# Substitutions in a nanobody modeled against a Pasteurella DUF4303 protein

A methionine near the end of a helix was the most distinctive residue of the site, a flexible, greasy side chain among largely polar neighbors. The target was a DUF4303 domain-containing protein from Pasteurella, possibly a single domain of it, and the binder was a 112-residue nanobody. All structures and binding effects described here were computed, and none has been tested by experiment.

Target sequence: MSYNLKNLEEVIANKLQEAVHIYKNRELKVLDIGIFPWHKSIEISLLFSDEKVDVDDIAAWENYNFSDIYEGKWQEAQIIGDEMYQVWEKECNVIPILEDFAEAVSSDTVTNIIKMFNLAPDFVVQLLNPDDSESKNFISKKFN

Starting nanobody: EVQLVESGGGLVQAGGSLRLSCVASGINANLDAAAWYRQPPGNERDWVATIVDDVTFYADSVKGRFTVSRDNAKNTLYLQMNSLEPEDTATYYCWDVVTKIWGQGTLVTVSS

Predicted starting complex, target first:
């Protein structure tokens, strides 16, 4: 089964490593990890300091869903998406899945890749419950 | 202060192999999270490979030909380069992710 902590870490780290290369000259202000089990999707979004958009309006970010739903390049995420859908469908509860991804994103493997970005002084990684407009951030790790 | 020193560069014919080393020294120096970059003549530095603990990542242009590894006992990062092409000609730098320190670089020239 591909839905396990180590594989979550590696899939996220691998996609972020691609982004580090692409955006080497931009200052990263927010990294959003979007988890939507009912859509079988993991959606990584990037907000850079030079953007003039509302931080809370993720869909308006220039690099909303950078990780790519439209090119099929992230096959490992599709496998995890299918499996997390099965987990979610059984209990109809997103919270344990958000906690699993929060643990993966907080790992040394993923956080060391995040540190490769040019990070803003007030940089934030966020993982929010998409069904809760007042969601806490499931990521507590600090990067400054 | 942490210092990184690359070595192992040189002239090699296309199709050949070369192994680069990067030795980390200084108080609390380690290479738990480190990367190789390269700068072709007249161009920007480009990412080549990253190692974080036991997980490795590679740029598409080198995947399958280059291997990054680490020897913690020697505090040394390696880059094994096989099937070298003239496009691999560059100054190669190691980079410490945590300290953001660069090495001085080692020149690799691949002749056709």
């Amino acid at each position: 089964m591909s839905y396990n902590l180590k594989n979550l870490e590696e899939v996220i780290a691998n996609k972020l490593q691609e982004a580090v290369h692409i955006y080497k000259n931009r200052e990263l202000k927010v990294l959003d990890i979007g988890i939507f089990p009912w859509h079988k999707s993991i959606e990584i979004s990037l907000l850079f300091s030079d953007e003039k958009v509302d931080v809370d309006d993720i869909a308006a970010w220039e690099n909303y869903n950078f990780s790519d739903i439209y090119e099929g390049k992230w096959q490992e995420a599709q496998i995890i998406g299918d499996e997390m859908y099965q987990v979610w469908e059984k209990e109809c509860n997103v919270i344990p899945i958000l906690e699993d991804f929060a643990e993966a994103v907080s790992s040394d493997t993923v956080t060391n890749i995040i540190k490769m970005f040019n990070l803003a002084p007030d940089f934030v990684v966020q993982l929010l419950n998409p069904d809760d407009s007042e969601s806490k951030n499931f990521i507590s790790k600090k990067f400054n | 202060e942490v210092q990184l020193v690359e070595s192992g560069g040189g002239l090699v014919q296309a199709g050949g192999s070369l192994r680069l080393s990067c030795v980390a020294s200084g108080i609390n120096a380690n290479l738990d999270a480190a990367a190789w970059y390269r700068q072709p003549p007249g161009n920007e530095r480009d990412w080549v490979a990253t190692i974080v603990d036991d997980v490795t990542f590679y740029a598409d242009s080198v995947k399958g030909r280059f291997t990054v590894s680490r020897d913690n006992a020697k505090n040394t990062l390696y880059l094994q380069m096989n099937s070298l092409e003239p496009e691999d000609t560059a100054t190669y730098y190691c980079w410490d992710v945590v300290t953001k320190i660069w090495g001085q670089g080692t020149l690799v020239t691949v002749s056709s």

Residues are numbered sequentially along each chain, without an antibody numbering scheme. In the starting model, the nanobody's CDR3 loop met that methionine, target M116, while CDR2 lay across the helical stretches around target Q17 and T109. Framework residues E44 and D46 formed salt bridges with target K24. Each variant carried one substitution and was compared with the incumbent, the best design up to that point.

## 1. K100F

Binder K100, in CDR3, hydrogen-bonded to the backbone of target K115. Replacing it with phenylalanine was predicted to weaken binding greatly. The variant could not be placed reliably on the target. A phenyl ring cannot donate a hydrogen bond, so losing this polar anchor was the likely cause.

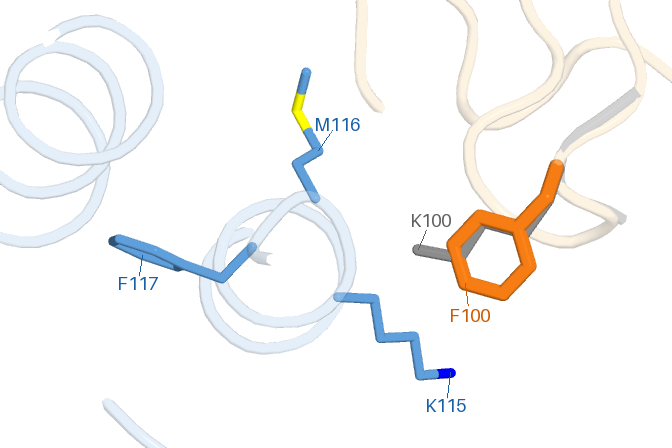
K100F laid onto the earlier design's pose near target K115, M116 and F117, with the old side chain gray, the new one orange and target residues blue. Only one of the repeated predictions is pictured each time, with dashes for its possible hydrogen bonds; a bond that most other predictions lack is treated as absent in the text.

## 2. W95I

Isoleucine replaced CDR3 residue W95, whose ring rested against target M116. This variant scored far below the incumbent, and its binding mode was uncertain. Isoleucine is also hydrophobic, but it probably could not supply the broad aromatic face that suits a methionine side chain.

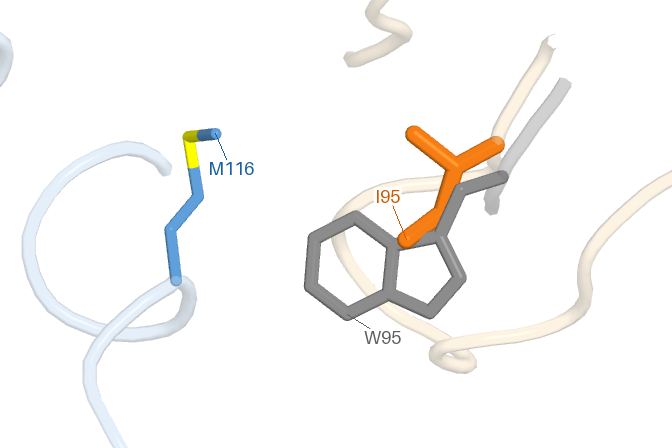
W95I beside target M116.

## 3. T50I

Binder T50, in CDR2, hydrogen-bonded to target Q17 and also touched M116. Isoleucine here was predicted to destabilize the complex severely, and no dependable pose emerged. The substitution exchanged a hydroxyl for a larger hydrocarbon group, presumably depriving Q17 of its partner.

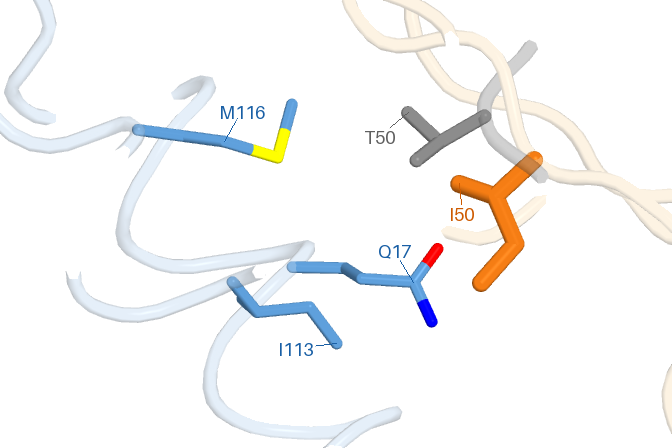
T50I with target Q17, I113 and M116.

## 4. V97R

Arginine was introduced at CDR3 position 97, where valine lay against target K115 and M116. The variant underperformed in silico. Its placement was too doubtful to assign contacts, but a long cationic side chain seemed ill suited to a spot between a lysine and a nonpolar methionine.

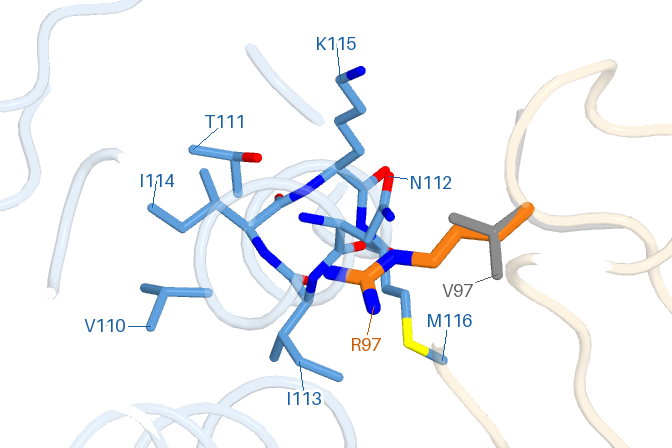
V97R laid onto the earlier design's pose, alongside target V110 through M116.

## 5. N28G

Binder N28, in CDR1, had no consistent contact with the target. Changing it to glycine left predicted binding essentially unchanged. Glycine also stayed clear of the interface, and any added loop flexibility appeared to matter little. The starting design remained the incumbent.

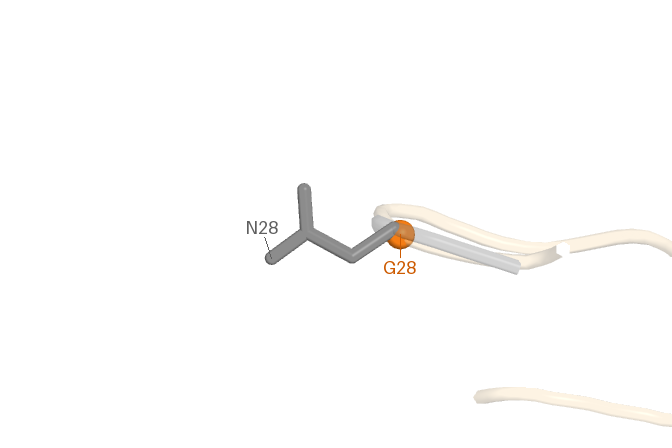
N28G, with no target residue close enough to be drawn.

## 6. N28V

The same asparagine, away from the interface, was changed to valine. The variant scored about level with the incumbent and was not kept. Valine formed no lasting contact either, suggesting that this position was too remote for its side chain to influence the interface.

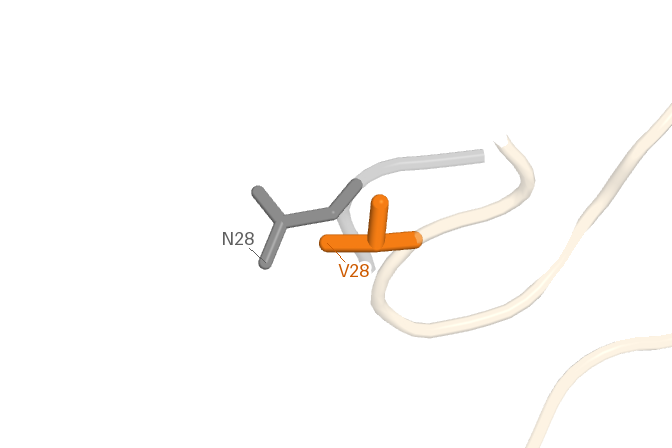
N28V, with no target residue within drawing range.

## 7. T50L

Leucine took the place of binder T50, the partner of target Q17 and M116. The result was expected to be a weaker binder, and modeling did not settle on a trustworthy pose. Leucine branches differently from isoleucine, but both are larger than threonine and lack its hydroxyl, which pointed to a shared cause.

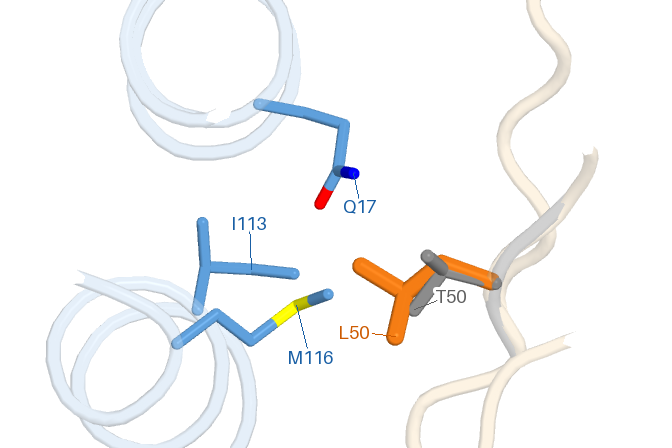
T50L laid onto the earlier design's pose near target Q17, I113 and M116.

## 8. V97K

Lysine replaced binder V97 at its contact with target K115 and M116. The substitution was predicted to weaken binding sharply, leaving the nanobody's position unresolved. As with arginine, extra length and positive charge beside K115 were plausible causes, although the two could not be separated.

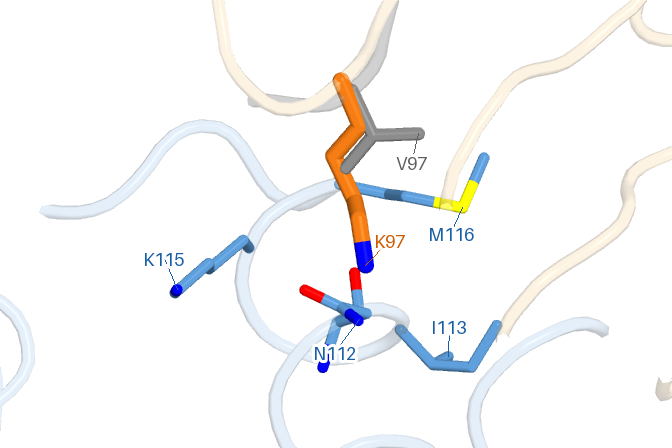
V97K laid onto the earlier design's pose near target N112, I113, K115 and M116.

## 9. D53P

Binder D53, in CDR2, sat close to another negative charge, target D108. With proline in its place, the variant outperformed the starting design in silico and became the incumbent.

P53 only grazed target N112. Elsewhere, binder V55 gained contact with target T109, and K100 added a hydrogen bond to the backbone of target F117. Relief of charge repulsion probably explained the gain, though proline may also have stiffened the loop.

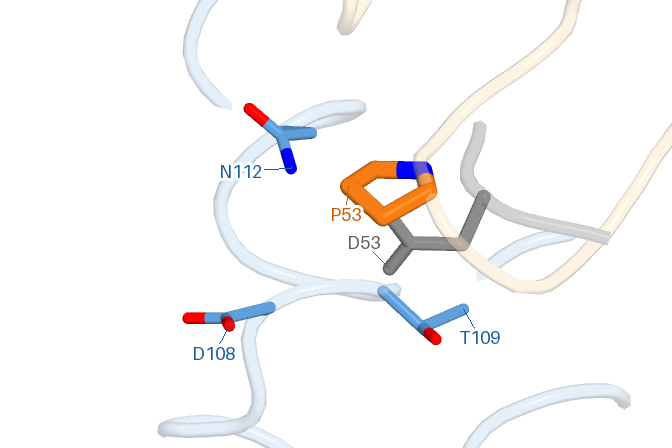
D53P with target D108, T109 and N112.

## 10. K100R

In the incumbent, binder K100 hydrogen-bonded to the backbone at target K115 and F117. Arginine at this position was predicted to strengthen binding, and it was carried forward with P53.

R100 kept the same partners, so the contacts alone did not explain the gain. Its guanidinium group may have engaged the backbone carbonyls at the helix end with better geometry. That reading also fitted the poor result for phenylalanine, which offered no donor.

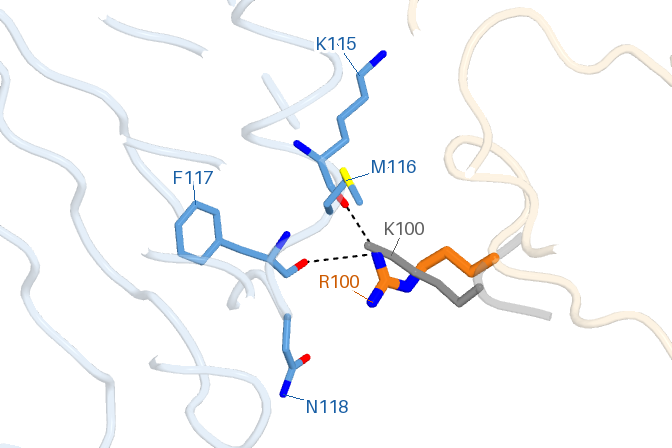
K100R with target K115, M116, F117 and N118.

## 11. A33L

The methyl group of binder A33, in CDR1, touched target N112. Enlarging it to leucine gave a variant that scored below the incumbent.

L33 reached target K115 as well as N112. Binder W47 gained contact with target H21, and R100 with N118 and the M116 backbone. However, the salt bridge from binder E44 to target K24 was lost, as were the contacts of V52 with target T109 and V55 with target E10. The added bulk probably pushed CDR2 out of its fit.

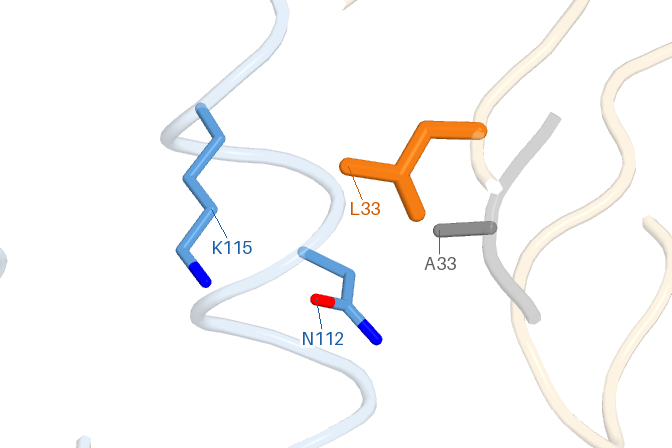
A33L beside target N112 and K115.

## 12. V97A

Binder V97, which lay against target K115 and M116, was trimmed to alanine. Predicted binding stayed about the same, and valine was retained.

A97 touched only M116, and the nanobody shifted. Binder Y37, W47 and V52 picked up target K24, H21 and I113, respectively, while A33 left N112, V52 left T109 and the E44 salt bridge broke. These changes apparently balanced out. Position 97 thus accepted a smaller nonpolar residue more readily than a long cationic one.

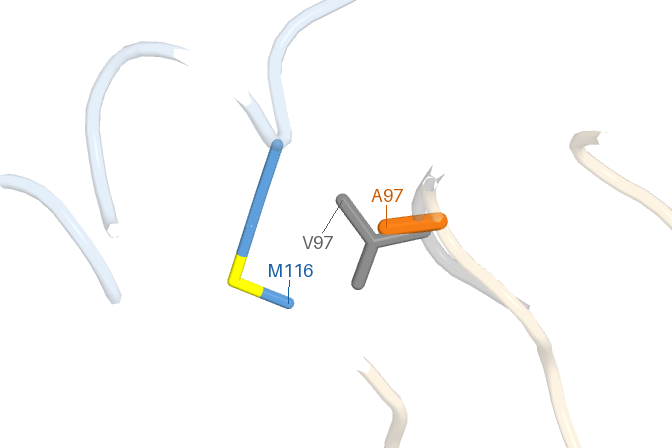
V97A beside target M116, with the old binder laid onto the new pose.

## 13. A33H

Histidine replaced binder A33 at its contact with target N112. The complex was predicted to be strongly destabilized.

H33 hydrogen-bonded to N112 and touched M116, and binder Y37, W47 and T50 gained packing against target K24, H21 and Q17. Yet the same E44, V52 and V55 contacts disappeared as with leucine. Both larger residues therefore seemed to disturb the wider interface, at a cost that a new hydrogen bond did not repay.

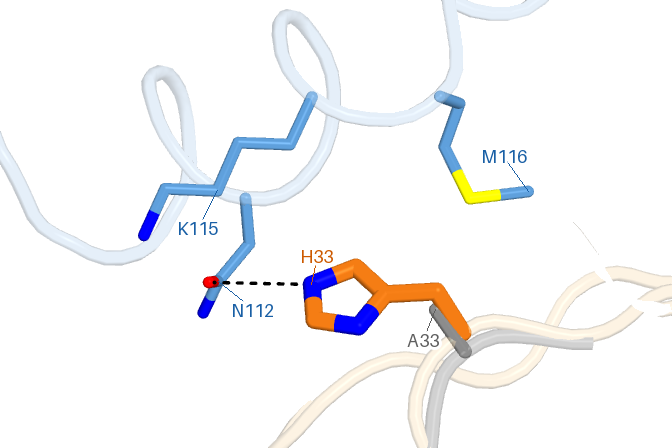
A33H with target N112, K115 and M116, the old binder laid onto the new pose.

## 14. P53D

Binder P53, in slight contact with target N112, was returned to aspartate, this time with R100 present. The variant fell far short of the incumbent in silico. D53 again lay near target D108, and binder V97 lost contact with K115. The reversal supported the inference that negative charge was unwelcome here, without excluding a role for proline's rigidity.

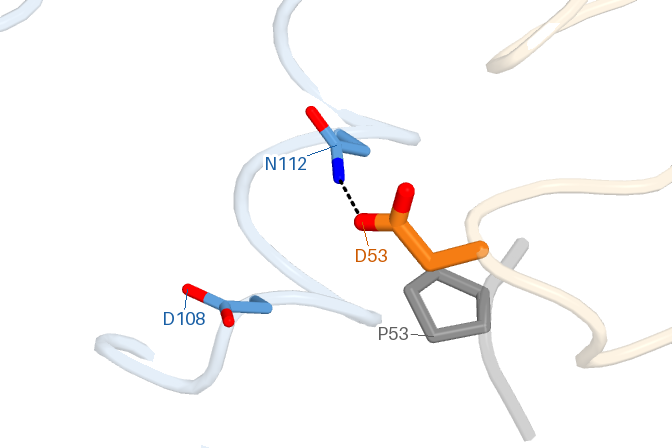
P53D near target D108 and N112.

## 15. T50I

Isoleucine was tried at position 50 in the design carrying P53 and R100, where threonine still engaged target Q17 and M116. This variant was expected to be a much weaker binder.

I50 kept the M116 contact but made no hydrogen bond to Q17. Binder W47 gained target H21, whereas V97 lost K115 and R100 lost its bond to the F117 backbone. Together, the variants at this position suggested that hydrophobic bulk could not replace a small hydroxyl-bearing side chain.

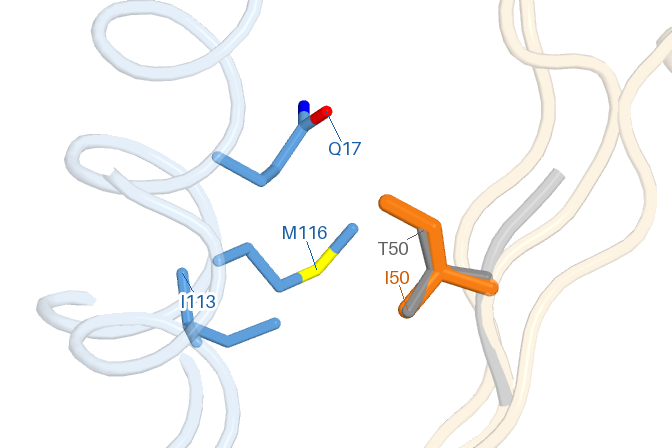
T50I in the design carrying P53 and R100, with target Q17, I113 and M116.

## 16. V55F

Binder V55, in CDR2, rested against target E10 and T109. Phenylalanine here was predicted to stabilize the complex, and this variant became the incumbent.

F55 kept both contacts and extended to target K6. The salt bridge between binder D46 and target K24 reappeared, while V52 lost contact with N112. The larger ring probably covered more of the hydrocarbon portions of the lysine, glutamate and threonine side chains, which offer nonpolar surface despite their polar groups.

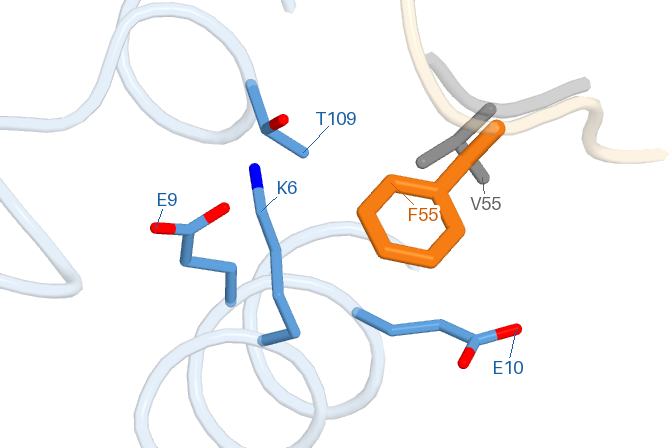
V55F with target K6, E9, E10 and T109.

## 17. F55H

Histidine replaced binder F55, which spanned target K6, E10 and T109. The variant scored below the incumbent, so phenylalanine stayed.

H55 touched only E10. Binder V52 regained N112, but the salt bridges from D54 to target K6 and from D46 to target K24 were lost. The smaller, more polar ring apparently covered this patch less well, implying that size and hydrophobicity mattered more than aromaticity alone.

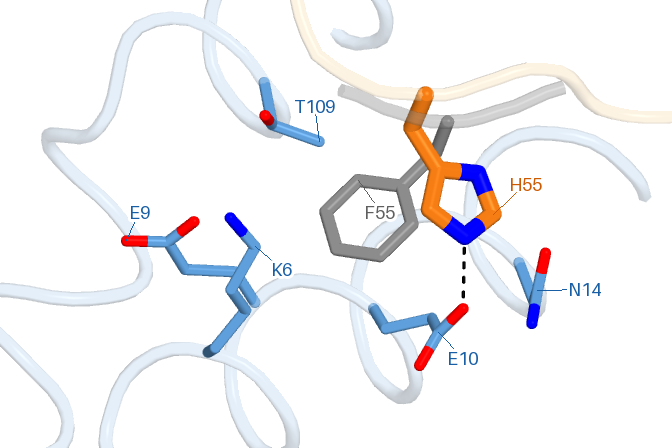
F55H with target K6, E9, E10, N14 and T109.

## The best design and the preferences of the target

The best design combined D53P, V55F and K100R. It scored far above the starting nanobody, and its interface was modeled with confidence.

Final nanobody: EVQLVESGGGLVQAGGSLRLSCVASGINANLDAAAWYRQPPGNERDWVATIVPDFTFYADSVKGRFTVSRDNAKNTLYLQMNSLEPEDTATYYCWDVVTRIWGQGTLVTVSS

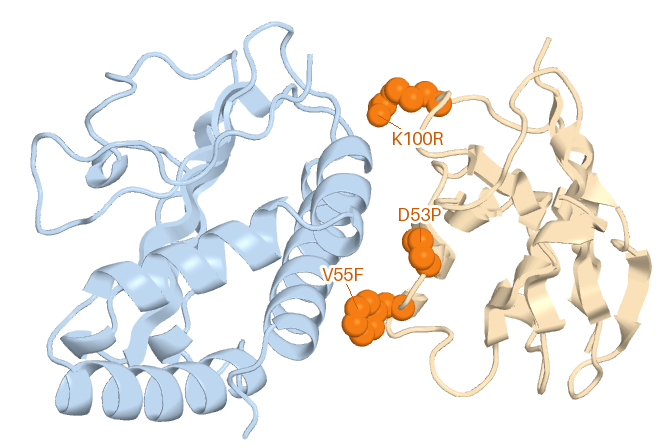
The whole final complex, with the target pale blue, the binder pale orange and the side chains that differ from the start as orange spheres.

At the center of the site, the predictions favored surrounding target M116 with a large aromatic residue at binder position 95, a small nonpolar one at 97 and threonine at 50, whose hydroxyl also engaged target Q17. The target backbone at K115 and F117 called for a long hydrogen-bond donor at position 100, with arginine preferred to lysine.

In CDR2, the models favored uncharged proline at 53, near target D108, and a large hydrophobic ring at 55, across target K6, E10 and T109. Other binder contacts were present but never varied: F57 against target A13, N14 and I113, W47 against Q17, V52 against T109, and salt bridges from D54 to K6 and from E44 and D46 to K24. Position 28 made little difference.

The predictions disfavored bulk at position 33, larger aliphatic residues at 50, negative charge at 53, histidine in place of phenylalanine at 55, isoleucine at 95, long cationic side chains at 97 and loss of the donor at 100. They rewarded new contacts only when the rest of the interface stayed largely in place.